Engineer: What is the target, and where does the binder sit?

Analyst: It is a bacterial cytidine deaminase, an enzyme that converts cytidine to uridine. The site spans an arginine-rich helix near the N-terminus, an acidic stretch before it, and nearby loops and strands. All structures and outcomes here are predictions, with no experiment behind them.

Engineer: The target sequence is MKERNRSADSMDDSIVELIRPARRARRNAVTPLTHHAVGAALEDDDGKVWIGCDIESRYPGHGITAERVALYSALASGARSFRRIAVVGTVGDGLPRPCGASLEALIEHAPNLQIILFNPGISEWASYQIRELLPSPDNISI

The starting design, an 88-residue minibinder, is NRKAINKAMRKLYKFNKEVLPEAKEVAEATGSLDEFLDLPQQLDIAIDELEEELEEGVTEEEMEEKVEEMKEEIEESSEEFIEEVLSR

Backbone model:
Amino acid sequence: MKERNRSADSMDDSIVELIRPARRARRNAVTPLTHHAVGAALEDDDGKVWIGCDIESRYPGHGITAERVALYSALASGARSFRRIAVVGTVGDGLPRPCGASLEALIEHAPNLQIILFNPGISEWASYQIRELLPSPDNISI
Amino acid sequence: NRKAINKAMRKLYKFNKEVLPEAKEVAEATGSLDEFLDLPQQLDIAIDELEEELEEGVTEEEMEEKVEEMKEEIEESSEEFIEEVLSR
Repeated sequence: MKERNRSADSMDDSIVELIRPARRARRNAVTPLTHHAVGAALEDDDGKVWIGCDIESRYPGHGITAERVALYSALASGARSFRRIAVVGTVGDGLPRPCGASLEALIEHAPNLQIILFNPGISEWASYQIRELLPSPDNISI
Repeated sequence: NRKAINKAMRKLYKFNKEVLPEAKEVAEATGSLDEFLDLPQQLDIAIDELEEELEEGVTEEEMEEKVEEMKEEIEESSEEFIEEVLSR
């Protein structure tokens, strides 16, 4: 994936306003194993926002990512159409790219989702269409 | 006012980006990168708490004062990290 990181002071108000609930959700993350706290804010087509944070488990496979918490909360409440998700995390010197499982869950329910990634620890962000983050069998290194 | 708060937050993000690289460089040079990782997380939480305070309806003058106080906290936390690591 090519580097598209931009300085946080270039975020417009619309992006900042979606990142805000993601940052707040991150405060509730339960990450005693890795200390990798991530928050997410998923916006549906009506502009309603659904939040999530990383929740780790000592039992393999029982944890859940911020992105999937937000998605499943929205689905459980009846929301079905989504346009953007903001994902916020401060670990490392890169952007908090969703894992493969989270990308698969998101694309299943939101095939045209815009994904906004923000790392406040380096004050950098980037925006992607979800299909840019998933490999395709027919899209070999093109 | 949401626009004013967003502008204040962007100022803090920019300041954070200007300050933290020095502490990171010291952490790299001294083999302390694992310890450095907590600093941006602690500051992010403090900045987020400030945003909540601003949303409670402060004046523009109060907002400017609180932004300057946060900048001081960012600098002080970075300096304390650097001093801690170099004093070993």

How do they meet?

Analyst: The binder's first helix runs past target D9, D13 and the segment from F118 to E124. Its second helix presents carboxylates to target R20, R23, R24, R26 and R27.

Engineer: The first trial is K17H, in the binder's first helix. What happens?

Analyst: Predicted binding is stronger, and this becomes the current lead. The lysine lies against target S7 and S123 and forms a salt bridge with E124. Histidine gives up the bridge but rests against the same residues, suggesting that a compact ring suits this spot better than a long, charged chain.

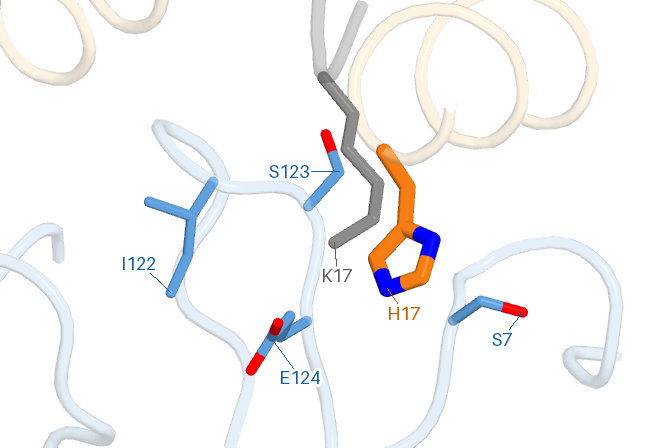
K17H is shown near target S7, I122, S123 and E124, with the old side chain gray, the new one orange and target residues blue. Dashes in these pictures mark polar contacts in a single prediction; the text follows the consensus of the predictions, so the two can differ.

Engineer: What about R10G + H17R + K24L?

Analyst: It ranks far lower, and the model cannot place the binder reliably. In the current lead, binder R10 pairs with target D13, H17 lies against S123 and E124, and K24 pairs with D93. Removing those salt bridges may hurt, and glycine can destabilize a helix, but the effects cannot be separated.

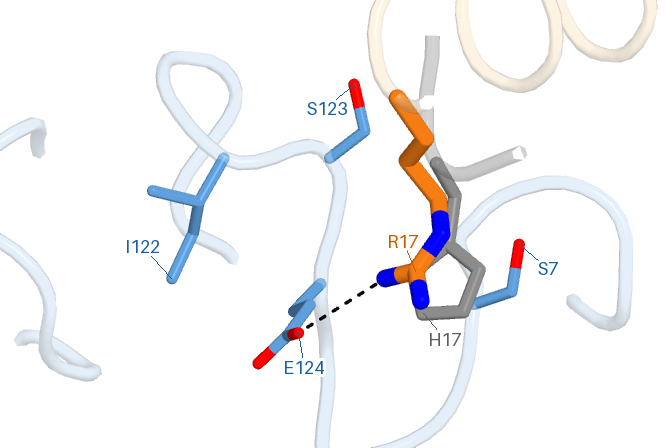
H17R is shown with target S7, I122, S123 and E124.

Engineer: And L20W + L37M + E51I?

Analyst: The modelled interaction gets much weaker, and the binder docks differently. Binder L20 touches target I122, whereas tryptophan finds no consistent partner. Binder position 37 moves from target G92 and D93 to H35. Isoleucine at 51 leans on target R23 but cannot make glutamate's salt bridges to R20 and R23. Any of these could contribute.

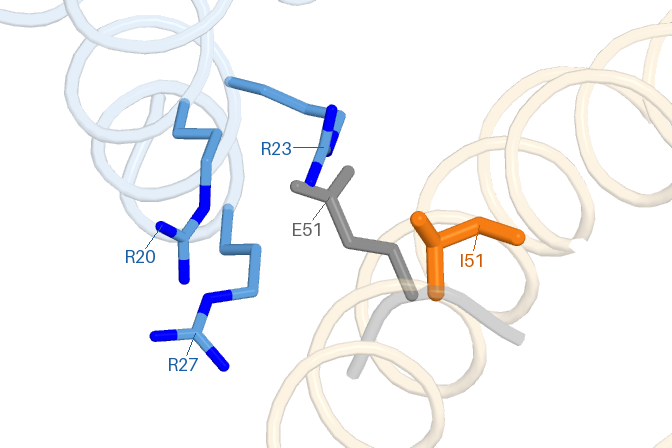
E51I is shown with target R20, R23 and R27.

Engineer: How does E51D fare, in the second helix?

Analyst: It is expected to enhance affinity greatly and joins K17H in the current lead. Glutamate bridges to target R20 and R23, while aspartate pairs only with R20. A shorter, less flexible acid may hold that arginine at lower cost, though the contacts alone do not explain so large a gain.

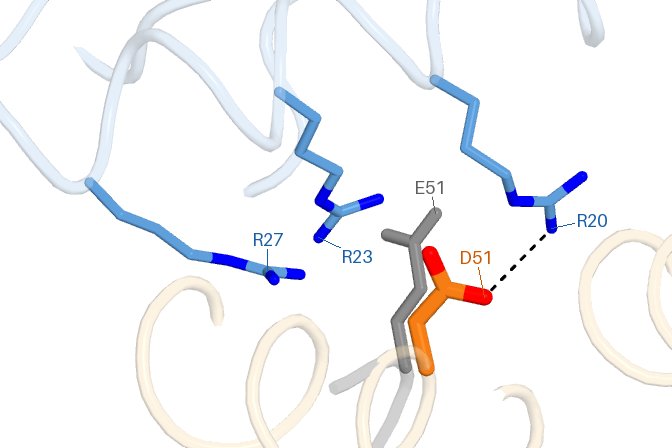
E51D is shown with target R20, R23 and R27.

Engineer: Next is Y13F + N16H + E83K.

Analyst: That design is far less likely to bind, by the model. Phenylalanine still touches target F118, but lacks the hydroxyl for tyrosine's hydrogen bond to R23 and loses A8, M11 and S123. Histidine at 16 keeps a hydrogen bond to target S123 but drops the one to G121's backbone. Binder position 83, in the third helix, has no lasting contact either way. No single cause is isolated.

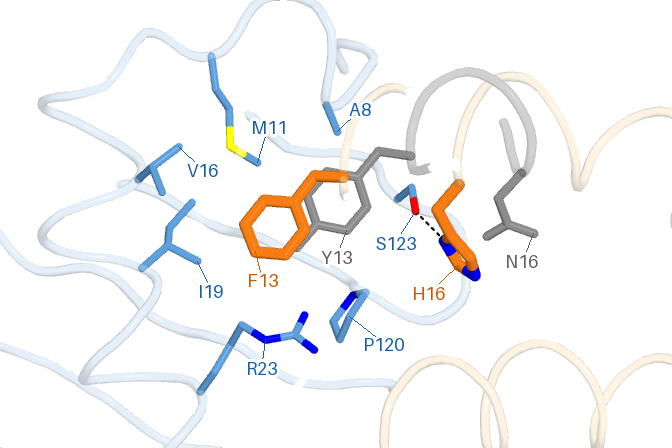
Y13F + N16H is shown with target A8, M11, V16, I19, R23, P120 and S123.

Engineer: What does R10V + D44H + D51E do?

Analyst: Predicted binding is much weaker. Valine touches target D12 and V16 but loses arginine's salt bridge to D13. Histidine at 44 stays beside target T90 and P120 without aspartate's bridge to R26. D51E restores the bridge to target R23, yet undoes a favorable mutation, so it plausibly shares in the loss.

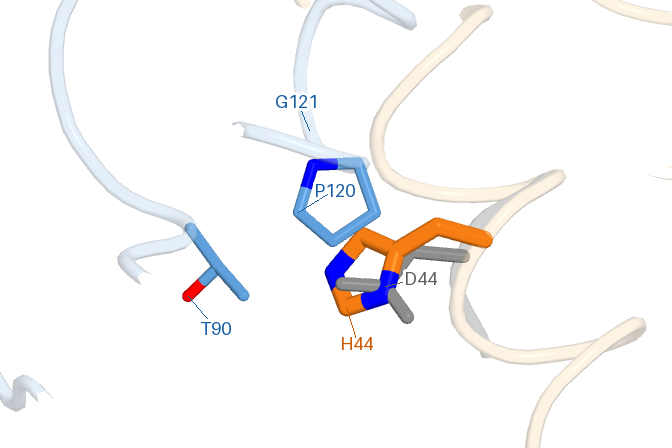
D44H is shown with target T90, P120 and G121, the old binder laid onto the new pose.

Engineer: And I47Q alone?

Analyst: It ranks far below the current lead. This second-helix isoleucine only grazes target R23 and P120, and glutamine adds a hydrogen bond to R23. Isoleucine may support the binder's own helix packing, or a polar group may be costly to bury here. The direct contacts do not account for the drop.

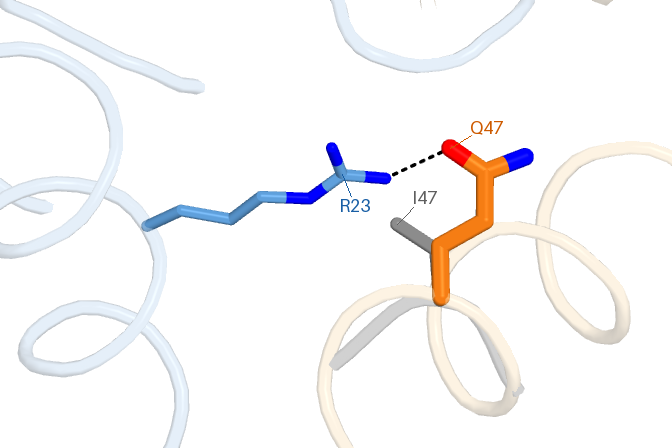
I47Q is shown with target R23, the old binder laid onto the new pose.

Engineer: What about K14E, back in the first helix?

Analyst: It is expected to reduce affinity sharply. Lysine lies against target D9, and glutamate puts a negative charge beside that aspartate. Repulsion is the likely reason, and neighboring binder R10 also loses its contacts with target D9 and the M11 backbone.

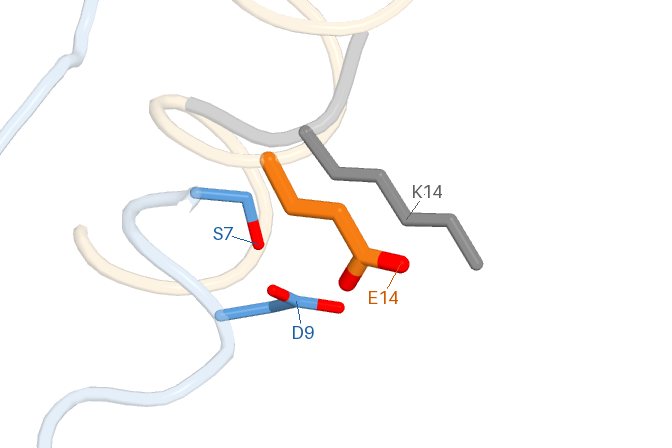
K14E is shown with target S7 and D9.

Engineer: How does I47D + D48Y + E55Q come out?

Analyst: The modelled interaction is far weaker, with no dependable docking arrangement. In the current lead, binder D48 bridges to target R23, R26 and R27, and E55 to R20 and R24. Both charges disappear, while an acid replaces the hydrophobic I47. Losing partners for the arginines probably matters, though the mutations are not tested apart.

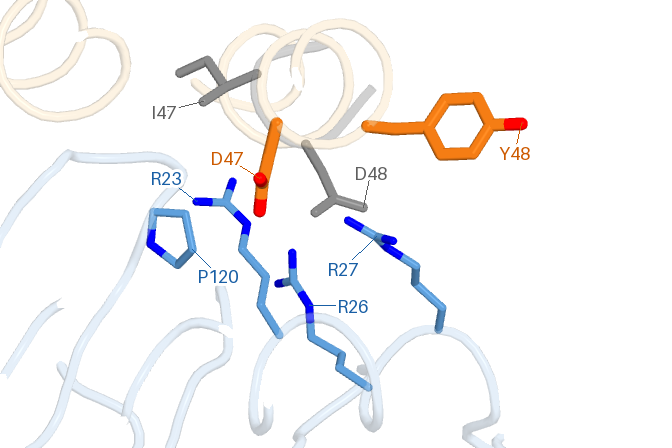
D48Y + I47D is shown with target R23, R26, R27 and P120, the variant laid onto the earlier design's pose.

Engineer: Then comes N16H + P40Q + E52D.

Analyst: This one ranks higher, and all three mutations carry forward into the current lead. Histidine keeps asparagine's hydrogen bonds to the target's G121 backbone and S123, and adds packing against I122 and S123. Glutamine at 40 touches target V91 and donates a hydrogen bond to G121's backbone, which proline cannot do. Aspartate at 52 pairs with target R24 as well as R27. This trial cannot divide the credit.

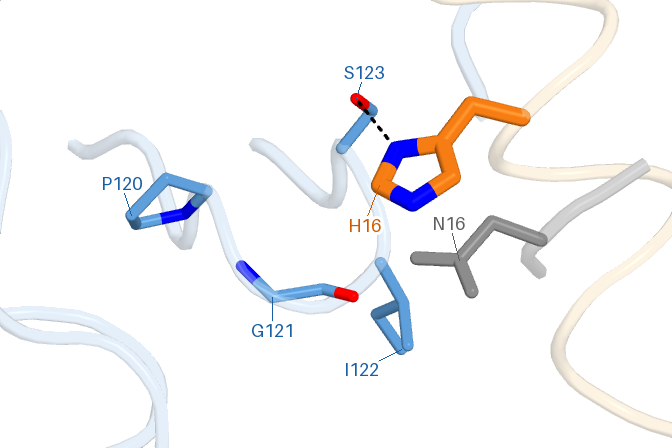
N16H is shown with target P120, G121, I122 and S123.

Engineer: What happens with K14R?

Analyst: Predicted binding is about the same, so lysine stays. In the current lead it touches target A8 and forms a salt bridge with D9. Arginine simply rests against D9, which suggests that the bridge is dispensable.

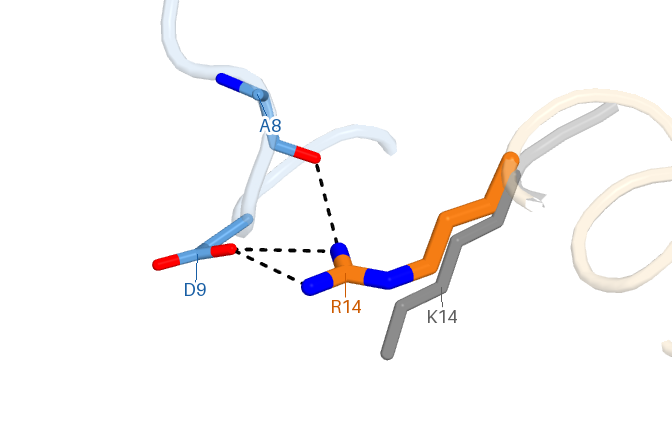
K14R is shown with target A8 and D9.

Engineer: And the reversion H16N?

Analyst: The modelled interaction gets weaker. Asparagine retains the hydrogen bonds to target G121 and S123 but loses the ring's packing against I122 and S123, and binder H17 loses contact with target S123 and E124. This isolates a benefit from histidine in this design, probably through its added surface. It also hints that N16H is not the main problem in the combination with Y13F + E83K.

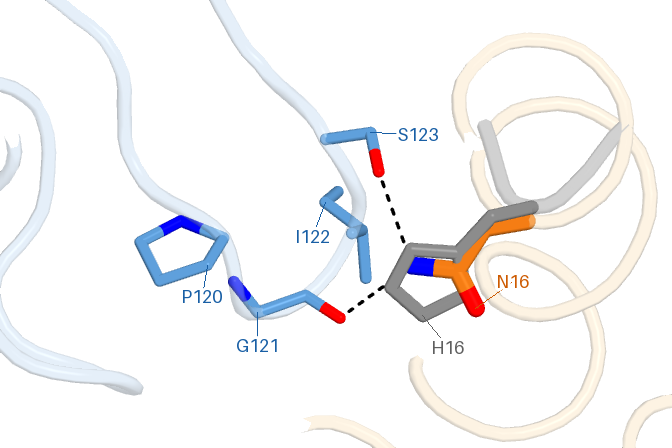
H16N is shown with target P120, G121, I122 and S123.

Engineer: What about Y13R + D51Q + D52E?

Analyst: By the model, it is much less likely to bind, and it adopts a different pose. Tyrosine sits against target V16, F118 and S123, whereas arginine goes to P120 and G121. Glutamine at 51 gives up salt bridges to target R20 and R24 and just brushes R23. Glutamate at 52 keeps its bridges to R24 and R27, making the other mutations the likelier causes.

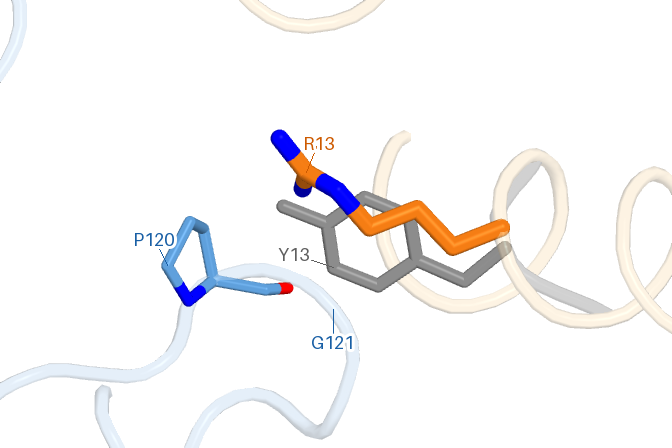
Y13R is shown with target P120 and G121, the old binder laid onto the new pose.

Engineer: How does Y13N do by itself?

Analyst: It is expected to reduce affinity greatly, and the binding position changes here too. Asparagine only skims target R23, P120, G121 and S123, leaving V16 and F118 behind. Tyrosine's large ring appears to anchor the first helix on that hydrophobic patch. The phenylalanine variant also ranks far lower, so the hydroxyl may matter too, though other mutations cloud that comparison.

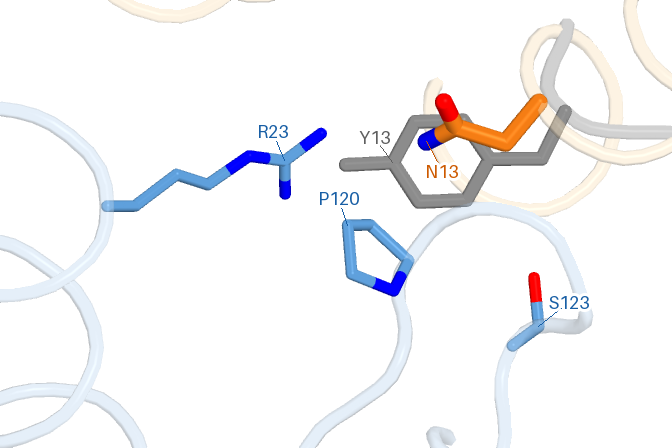
Y13N is shown with target R23, P120 and S123, the old binder laid onto the new pose.

Engineer: And L20M, further along that helix?

Analyst: It ranks about level with the current lead, which keeps leucine. Both side chains lie against target I122, so either medium-sized hydrophobic residue seems adequate.

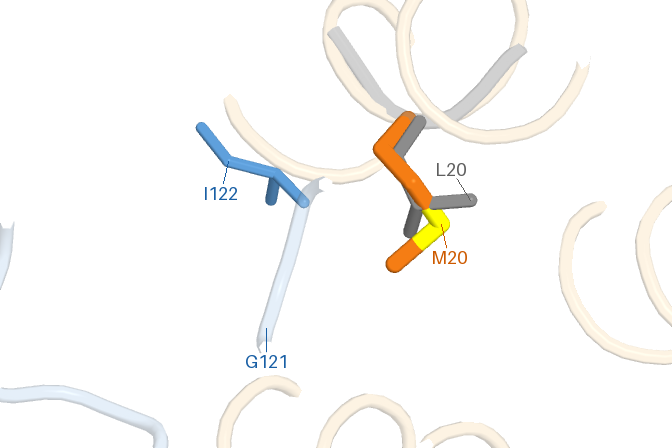
L20M is shown with target G121 and I122.

Engineer: What does D44F do?

Analyst: Predicted binding is far weaker, and the binder shifts. Aspartate bridges to target R23 and R26 and touches V91. Phenylalanine lies against T90, P120 and G121 instead. That packing apparently cannot replace the charge pairing, consistent with the earlier combination containing D44H.

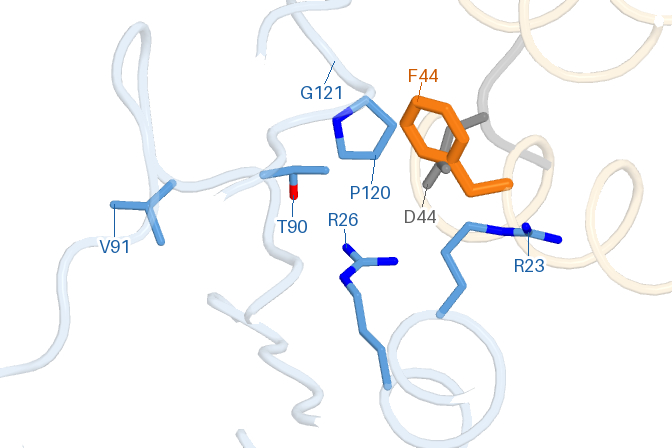
D44F is shown with target R23, R26, T90, V91, P120 and G121.

Engineer: And K14Q?

Analyst: Expected affinity is essentially unchanged, and the mutation is not kept. Glutamine trades the salt bridge with target D9 for a hydrogen bond to A8's backbone. With lysine, arginine and glutamine all tolerated, avoiding a negative charge seems more important here than supplying a positive one.

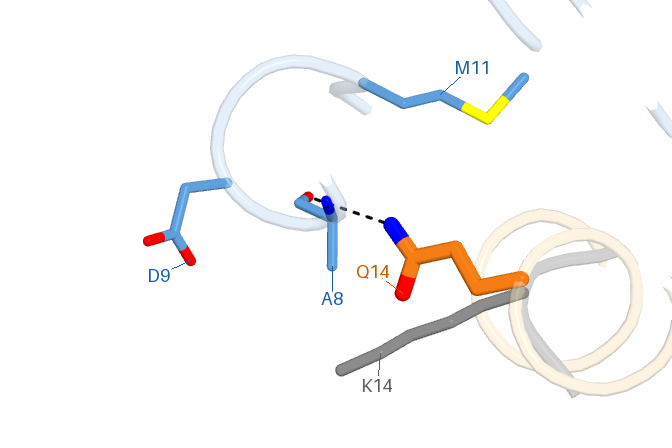
K14Q is shown with target A8, D9 and M11.

Engineer: Which design is best overall?

Analyst: The one carrying N16H + K17H + P40Q + E51D + E52D. It ranks far above the start, and its interface is predicted with confidence.

Its sequence is NRKAINKAMRKLYKFHHEVLPEAKEVAEATGSLDEFLDLQQQLDIAIDELDDELEEGVTEEEMEEKVEEMKEEIEESSEEFIEEVLSR

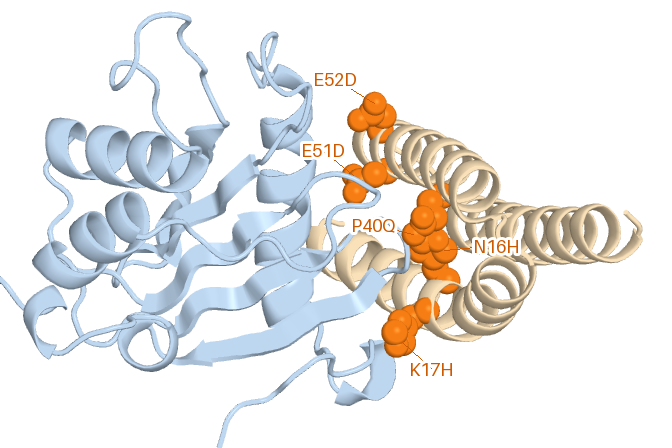
The whole final complex is shown with the target pale blue, the binder pale orange and side chains that differ from the start as orange spheres.

Engineer: So what does this target want from a binder?

Analyst: The predictions favor an acidic second helix, with binder D44, D48, D51, D52 and E55 facing the target's arginines from R20 to R27. The clearest evidence is for aspartate at 44 and 51, where the shorter acid outranks glutamate. The others change only in combinations.

On the first helix, they favor tyrosine at 13 against target V16 and F118, histidines at 16 and 17 along the target's G121 to E124 segment, and leucine or methionine at 20 beside I122. Binder R10 pairs with target D13, and binder Q40 with the G121 backbone, though neither is tested alone.

They disfavor an acid at binder position 14, a small polar replacement for Y13, glutamine in place of I47, and trading the arginine-facing acids for uncharged side chains, even when a new contact appears.